# Fitting a minibinder to a core-binding domain

How can one small protein cover a surface where oily side chains lie among positive charges? That is the problem posed by this site on a core-binding (CB) domain-containing protein from Actinomycetes. Its leucines, methionines and aromatic rings offer nonpolar surface, while its lysines and arginines end in charged groups that need water or a polar partner.

Target sequence: MQLLNLDKITLGMPGAWAGFLRDWDRTLRAGNYPETTRYNYLLAVAQLARYLGDRGPGGEEGTQDPVNVTKPQIEAFQAWMISSRSASTAVNKHKAMQQFFKWLAVDEGEIDRSPMEHVKQPRTSQKL

Starting binder, a helical protein of 77 residues: GEKEELEAKMKDVKEKMDPADAAEIFKAFKEFHASLTKANGGDPSIPFDVDKVPDNMYDNLLTHLELLVYEVKARKQ

Modelled complex:
Amino acid sequence: MQLLNLDKITLGMPGAWAGFLRDWDRTLRAGNYPETTRYNYLLAVAQLARYLGDRGPGGEEGTQDPVNVTKPQIEAFQAWMISSRSASTAVNKHKAMQQFFKWLAVDEGEIDRSPMEHVKQPRTSQKL
Amino acid sequence: GEKEELEAKMKDVKEKMDPADAAEIFKAFKEFHASLTKANGGDPSIPFDVDKVPDNMYDNLLTHLELLVYEVKARKQ
């Protein structure tokens, strides 16, 4: 079984979200990123998209299109990841989101500024 | 932690979903575990054991299990 299945990852997403994730995978493939890296990156951003879609009727800025994702939306998702999974997991998702929105701003020119610019990476506990 | 969350999600699938759907989900989950193990340099023939998963694999397994559940639920709507 292939690790990365874009159709499965994007199932049920708004068209703009799915389209940018497919474009990003193409960019990552062109950069020779291994399948495991592409899978982890795409899945993390897909989790953000699904999180925003699950917020219910009335829609939020980024729910339909990643170009409209805001800092508060990312912070809400990050806090949810910390409470439902762990701070360590949220760090991994933060890194993936940072790369995606940097690509969207710098490489694609779809936004002027990454919404990740002032989002702090989650603190993690040290264990002895 | 992530291990306990994976265990809890697997328990929810077993207890709260239609048995045929749960069987489909766990079959696909075990196949994914083998693929992830191989991609990380491990032996894909070793069966899934929640107590022996390397710490860095729990998030991927849990996330994929959530996708499998989502896919089944979306198909029924």

The structures and binding outcomes described here all come from computation, and none has been measured. Each candidate is made from the best design so far and compared with it, and its mutations carry forward only if it scores above that design.

## The edges of the interface

What happens when binder glutamate 31, in helix 2, is changed to glutamine?

Result: The candidate scores about level with the start, which stays in place. Glu31 lies against target Met1. Glutamine keeps the shape without the charge, but this complex cannot be modelled with confidence, so its contacts are unknown.

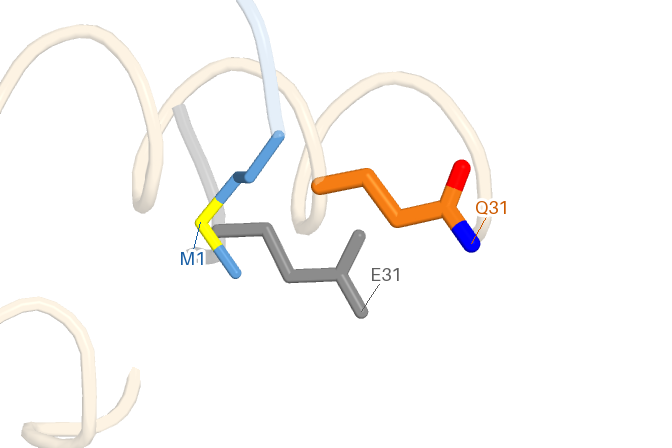
Glutamate 31 to glutamine, with the old side chain in gray, the new one in orange and target Met1 in blue. Only one of the repeated predictions is pictured each time, with dashes for its possible hydrogen bonds; a bond that most other predictions lack is treated as absent in the text.

How does the binder fare with glutamate 66 to tyrosine, in helix 3?

Result: It scores below the start. Glu66 forms a salt bridge with target Arg85, which a neutral ring cannot do. Lost charge or added bulk could be responsible, but the candidate's placement is too uncertain to say.

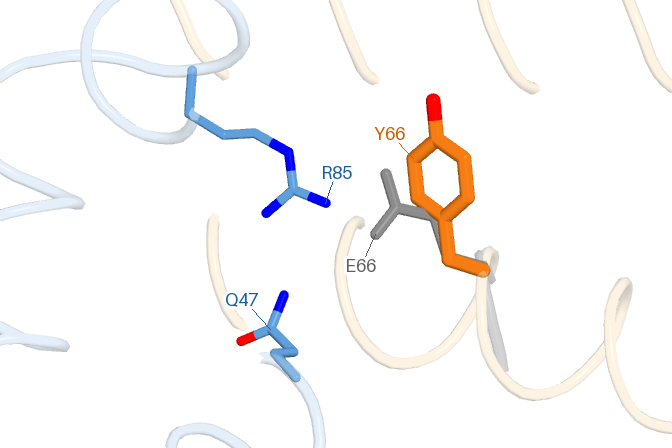
Glutamate 66 to tyrosine near target Gln47 and Arg85, with the variant laid onto the earlier design's pose.

What about alanine 74 to leucine, near the end of helix 3?

Result: This is a predicted gain, and Leu74 is kept. Alanine makes no consistent contact, whereas leucine reaches target Leu11. The new nonpolar contact seems to outweigh the packing lost between binder Glu71 and target Lys8.

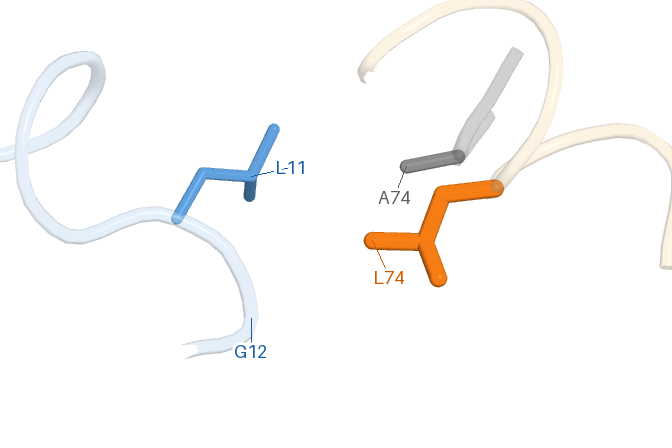
Alanine 74 to leucine, with target Leu11 and Gly12.

One turn back along that helix, what does tyrosine 70 to leucine do?

Result: The candidate scores above the best design so far and replaces it. Tyr70 rests against target Arg50, while Leu70 joins binder Leu74 on target Leu11. The neighbouring leucines probably shield that oily side chain from water together.

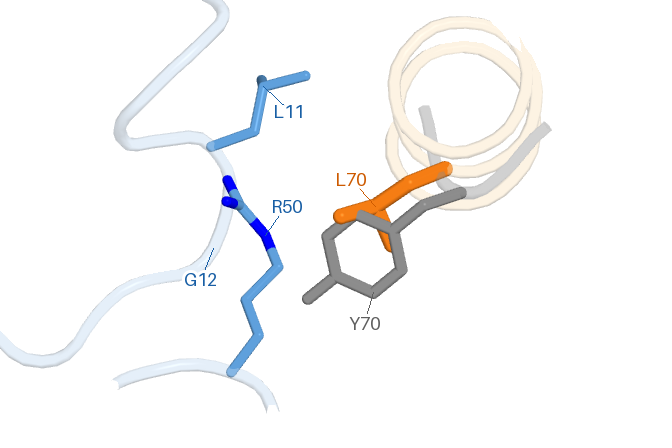
Tyrosine 70 to leucine, with target Leu11, Gly12 and Arg50.

In binder helix 2, what follows from serine 35 to valine?

Result: A large predicted gain follows, and Val35 carries forward. Serine touches target Met1, but valine spans both Met1 and Leu3. Binder Phe32 also comes against target Met1, while binder Leu68 leaves target Lys8. A compact, branched hydrocarbon appears to suit this nonpolar patch much better than a hydroxyl group.

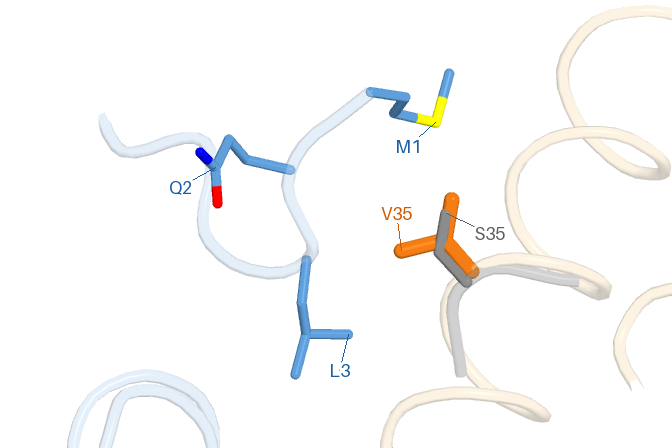
Serine 35 to valine, with target Met1, Gln2 and Leu3.

How does leucine 74 to isoleucine, in helix 3, compare?

Result: The two score about the same, so Leu74 stays. Either side chain meets target Leu11, suggesting that nonpolar reach matters more here than where the chain branches.

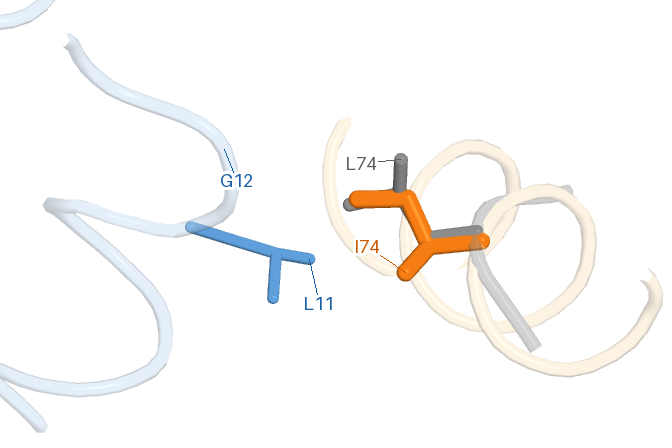
Leucine 74 to isoleucine, with target Leu11 and Gly12.

## The central face of helix 3

What is the effect of changing binder threonine 63 to lysine?

Result: The candidate scores far below the best design so far. Thr63 touches target Leu43 and hydrogen-bonds to target Gln47. Lysine still touches both, but loses that bond and brings a positive charge near target Arg85. Binder Asp59 also loses its hydrogen bond to Gln47 and its packing against Arg85, and binder Glu2 its hydrogen bond to target Ser86. Repulsion probably unsettles this polar network.

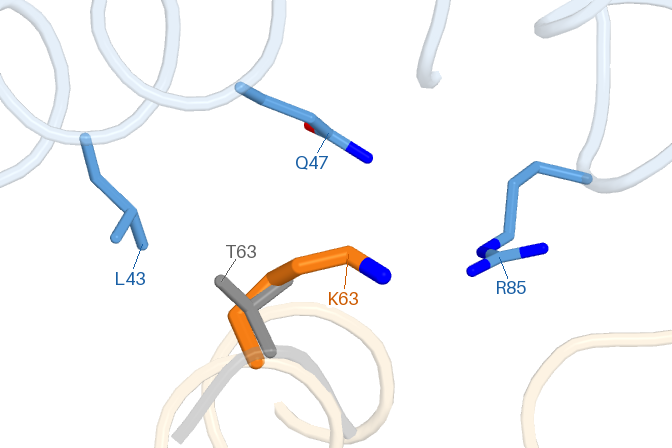
Threonine 63 to lysine, with target Leu43, Gln47 and Arg85.

A turn further along, what comes of leucine 67 to lysine?

Result: The predicted loss is large. Leu67 lies against target Lys8, whereas the new lysine sits near the like charge of target Arg50. Binder His64 loses touch with Lys8 too. Trading a packing contact for repulsion is the likely cost.

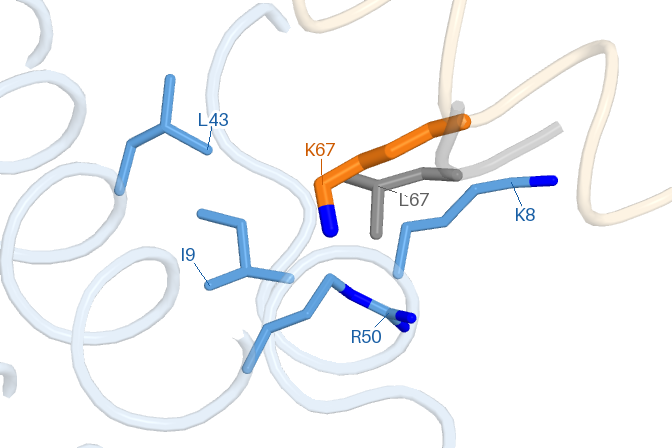
Leucine 67 to lysine, with target Lys8, Ile9, Leu43 and Arg50.

Where does a candidate with glutamate 66 to glutamine land?

Result: It shows no clear predicted gain or loss, and Glu66 remains. In the current design, either residue only grazes target Arg85, so the negative charge seems to contribute little.

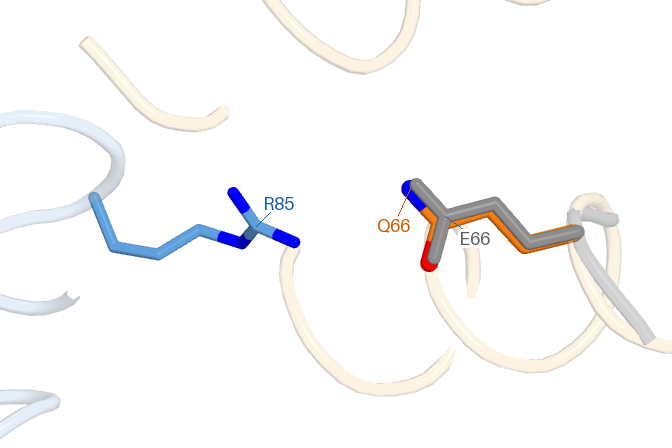
Glutamate 66 to glutamine, with target Arg85.

What do aspartate 59 to tryptophan and leucine 62 to isoleucine do together?

Result: The pair scores above the best design so far, and both mutations are kept. Asp59 forms salt bridges with target Arg85 and Lys93 and a hydrogen bond with target Gln47. Tryptophan gives up those bonds but lies against the same residues and target Thr89, and newly reaches target Phe77, Trp80 and Met81. Binder Leu62 touches Arg85, while Ile62 has no lasting contact.

Elsewhere, binder Glu2 trades hydrogen bonds to target Ser86 and Thr89 for a salt bridge with Arg85. Binder Ala39 meets target Leu3, binder Leu68 regains target Lys8, and binder Asn60 leaves target Tyr39. Burial of the broad ring is a plausible explanation, although this candidate cannot separate the two mutations.

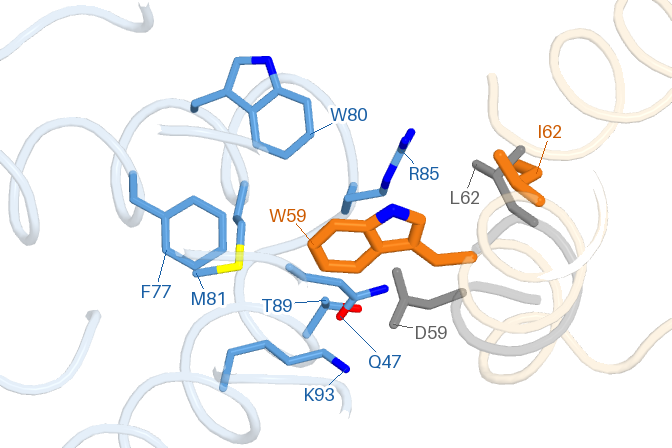
Aspartate 59 to tryptophan and leucine 62 to isoleucine, with target Gln47, Phe77, Trp80, Met81, Arg85, Thr89 and Lys93.

## Contacts across the three binder helices

In helix 2, how does valine 35 to arginine fare?

Result: It brings a large predicted loss. Arginine keeps valine's contacts with target Met1 and Leu3 and adds a hydrogen bond to the backbone of target Gln2. However, binder Glu31 parts from Met1 and binder Ala39 from Leu3. The long, charged side chain may disturb the fit of its neighbours.

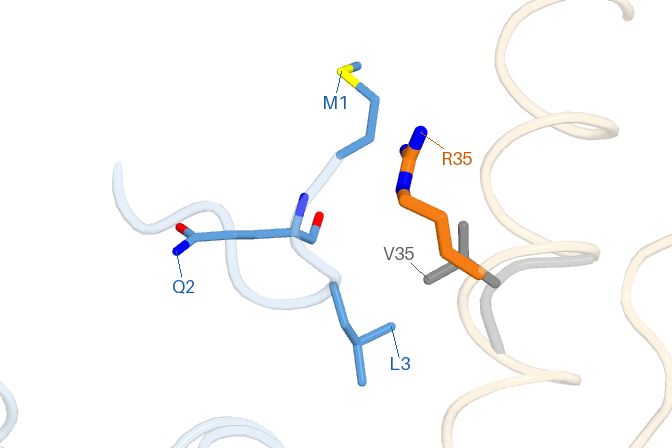
Valine 35 to arginine, with target Met1, Gln2 and Leu3.

What if glutamate 2 to tryptophan, in helix 1, accompanies glutamate 31 to valine, in helix 2?

Result: This candidate scores far below the best design so far. Trp2 hydrogen-bonds to target Thr89 and touches target Arg85, but the salt bridge there is gone. Val31 keeps the contact with target Met1. Binder Trp59 shifts from target Phe77 and Trp80 toward target Leu43 and Ala44. The lost charge pair and shifted ring may both matter, but neither mutation can be blamed alone.

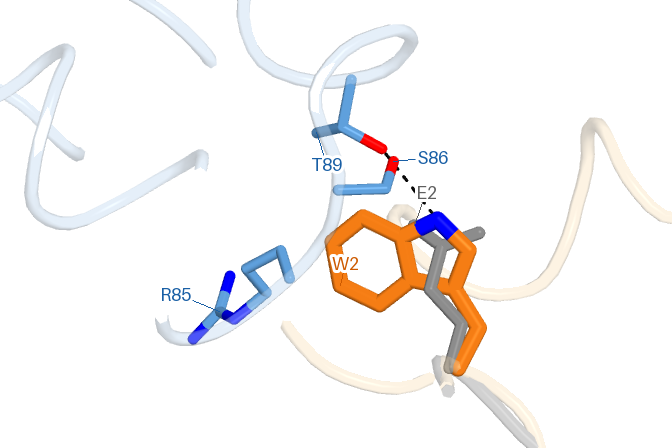
Glutamate 2 to tryptophan near target Arg85, Ser86 and Thr89, with the old binder laid onto the new pose.

How do glutamate 31 to leucine and leucine 70 to histidine, in helices 2 and 3, combine?

Result: Together they give a large predicted loss. Both positions keep their target partners, Met1 and Leu11 respectively. Binder Ala39 leaves target Leu3, while binder Asn60 gains contacts with target Leu43 and Lys93. Polar histidine may cover Leu11 less well, but the contacts do not explain so large a drop.

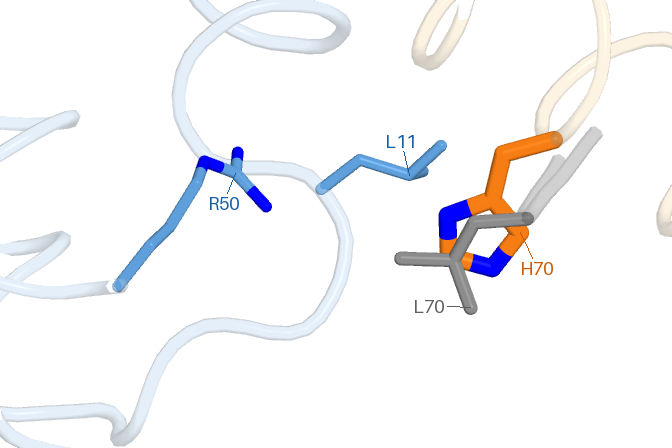
Leucine 70 to histidine, with target Leu11 and Arg50.

Within helix 3, what happens with leucine 68 to arginine plus leucine 74 to tyrosine?

Result: The pair scores far below the best design so far. Arg68 still touches target Lys8, now bringing like charges together. Tyr74 keeps target Leu11 and extends to target Gly12. Binder His64 and Leu67 both lose Lys8, and binder Leu36 loses target Leu3. Repulsion is a reasonable suspect, though tyrosine's bulk may contribute.

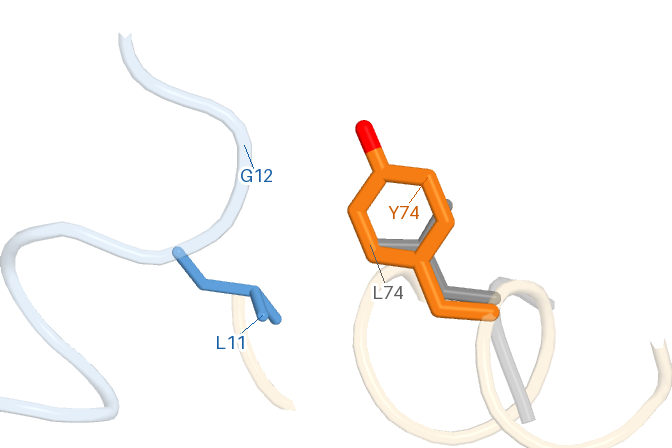
Leucine 74 to tyrosine, with target Leu11 and Gly12.

And phenylalanine 32 to tyrosine with leucine 36 to phenylalanine, both in helix 2?

Result: The outcome is a large predicted loss. Tyr32 retains target Leu3 and Tyr39, while Phe36 reaches beyond Leu3 to target Thr36, Tyr39 and Asn40. Binder Ala39 moves from Leu3 to Thr36, and binder Leu74 loses target Leu11. The larger pair may shift the binder, making local contacts at the expense of distant ones.

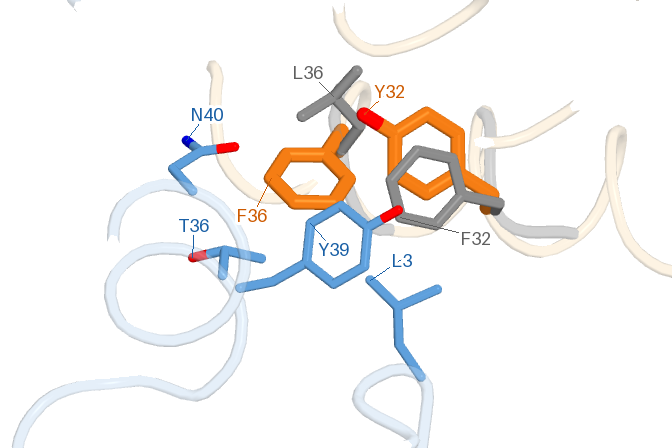
Phenylalanine 32 to tyrosine and leucine 36 to phenylalanine near target Leu3, Thr36, Tyr39 and Asn40, with the old binder laid onto the new pose.

What comes of glutamate 2 to proline, in helix 1, with leucine 67 to arginine, in helix 3?

Result: The candidate scores far below the best design so far. Beforehand, Glu2 pairs with target Arg85 and Leu67 rests on target Lys8; afterward, no reliable arrangement emerges. Proline cannot form the salt bridge and arginine adds positive charge by a basic surface, but either explanation is tentative.

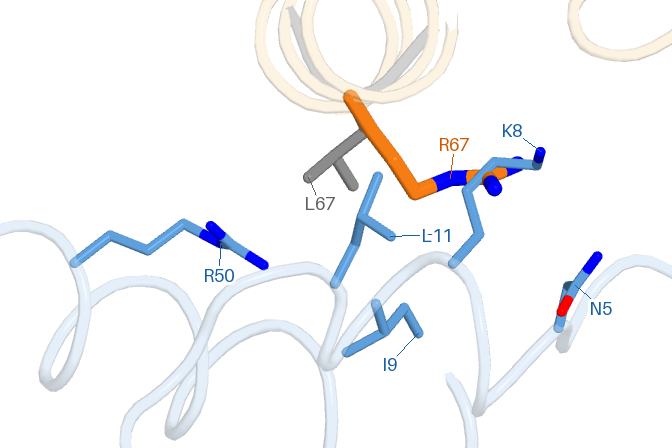
Leucine 67 to arginine near target Asn5, Lys8, Ile9, Leu11 and Arg50, with the variant laid onto the earlier design's pose.

## The target's N-terminus and its aromatic patch

How does the binder respond to valine 35 to lysine, in helix 2?

Result: It takes a large predicted loss. Lysine touches target Met1 but misses target Leu3, which valine covers. Binder Glu31 and Ala39 lose their contacts with that patch, and binder Thr63 loses its hydrogen bond to target Gln47. A flexible, charged chain seems a poor match for this oily surface.

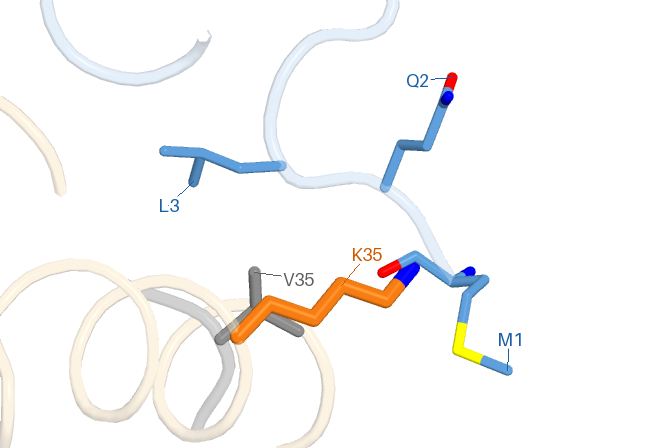
Valine 35 to lysine, with target Met1, Gln2 and Leu3.

At the same position, what does valine 35 to tryptophan do?

Result: Tryptophan scores far below valine. It keeps target Met1 and Leu3, hydrogen-bonds to the Met1 backbone and reaches target Glu35 and Thr36. Yet binder Ala39 loses Leu3, as it does with arginine and lysine here, which suggests a limit on size.

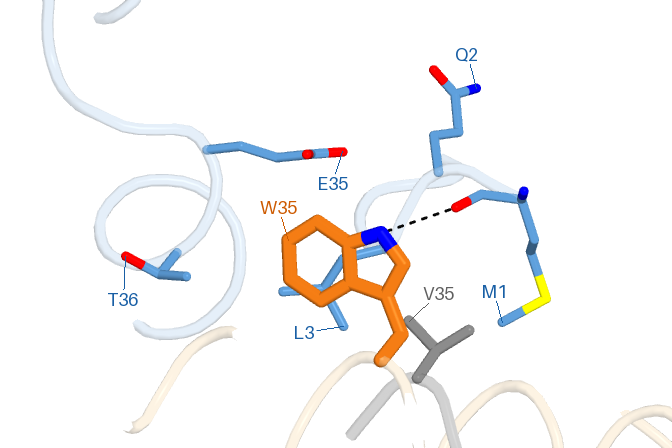
Valine 35 to tryptophan, with target Met1, Gln2, Leu3, Glu35 and Thr36.

In helix 3, what is the effect of tryptophan 59 to histidine?

Result: The mutation causes a large predicted loss. Histidine touches target Thr89 and hydrogen-bonds to target Lys93, but no longer reaches target Gln47, Phe77, Trp80, Met81 or Arg85. Binder Glu66 gains a salt bridge to Arg85 as binder Glu2 loses one. Made alone, this mutation supports the idea that tryptophan's broad surface matters.

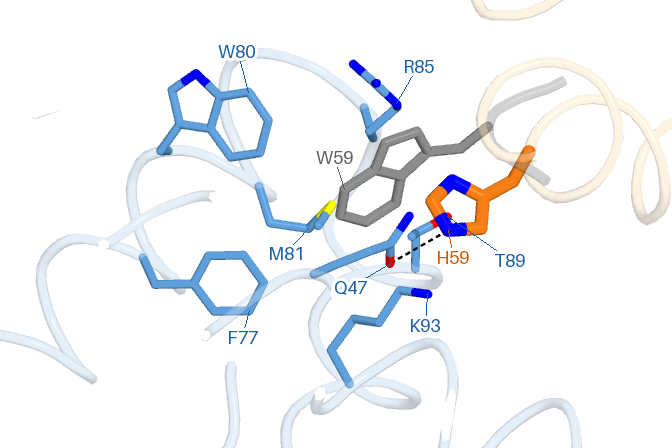
Tryptophan 59 to histidine, with target Gln47, Phe77, Trp80, Met81, Arg85, Thr89 and Lys93.

## The whole interface

The best design overall scores far above the start, and its interface is modelled with confidence. It carries serine 35 to valine, aspartate 59 to tryptophan, leucine 62 to isoleucine, tyrosine 70 to leucine and alanine 74 to leucine.

Its sequence: GEKEELEAKMKDVKEKMDPADAAEIFKAFKEFHAVLTKANGGDPSIPFDVDKVPDNMYWNLITHLELLVLEVKLRKQ

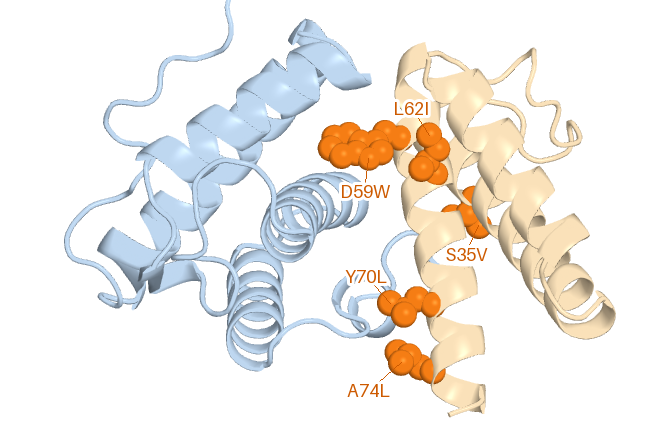
The final complex, with the target in pale blue, the binder in pale orange and side chains that differ from the start as orange spheres.

The predictions favor nonpolar side chains sized to each patch. Target Met1 and Leu3 suit a compact valine at binder position 35, flanked by Phe32, Leu36 and Ala39. The surface around target Phe77, Trp80 and Met81 suits a broad tryptophan at binder position 59. Target Leu11 suits leucine at binder position 70 and either leucine or isoleucine at 74.

Around these patches, the favored design keeps polar partners: binder Thr63 for target Gln47, binder Glu2 and Glu5 for target Arg85, and binder Glu71 for target Lys8. The predictions argue against positive charge at binder positions 63 and 67, and probably 68, against long or bulky residues at 35, and against shrinking the ring at 59. They also caution against adding a contact or hydrogen bond at the cost of the packing around it.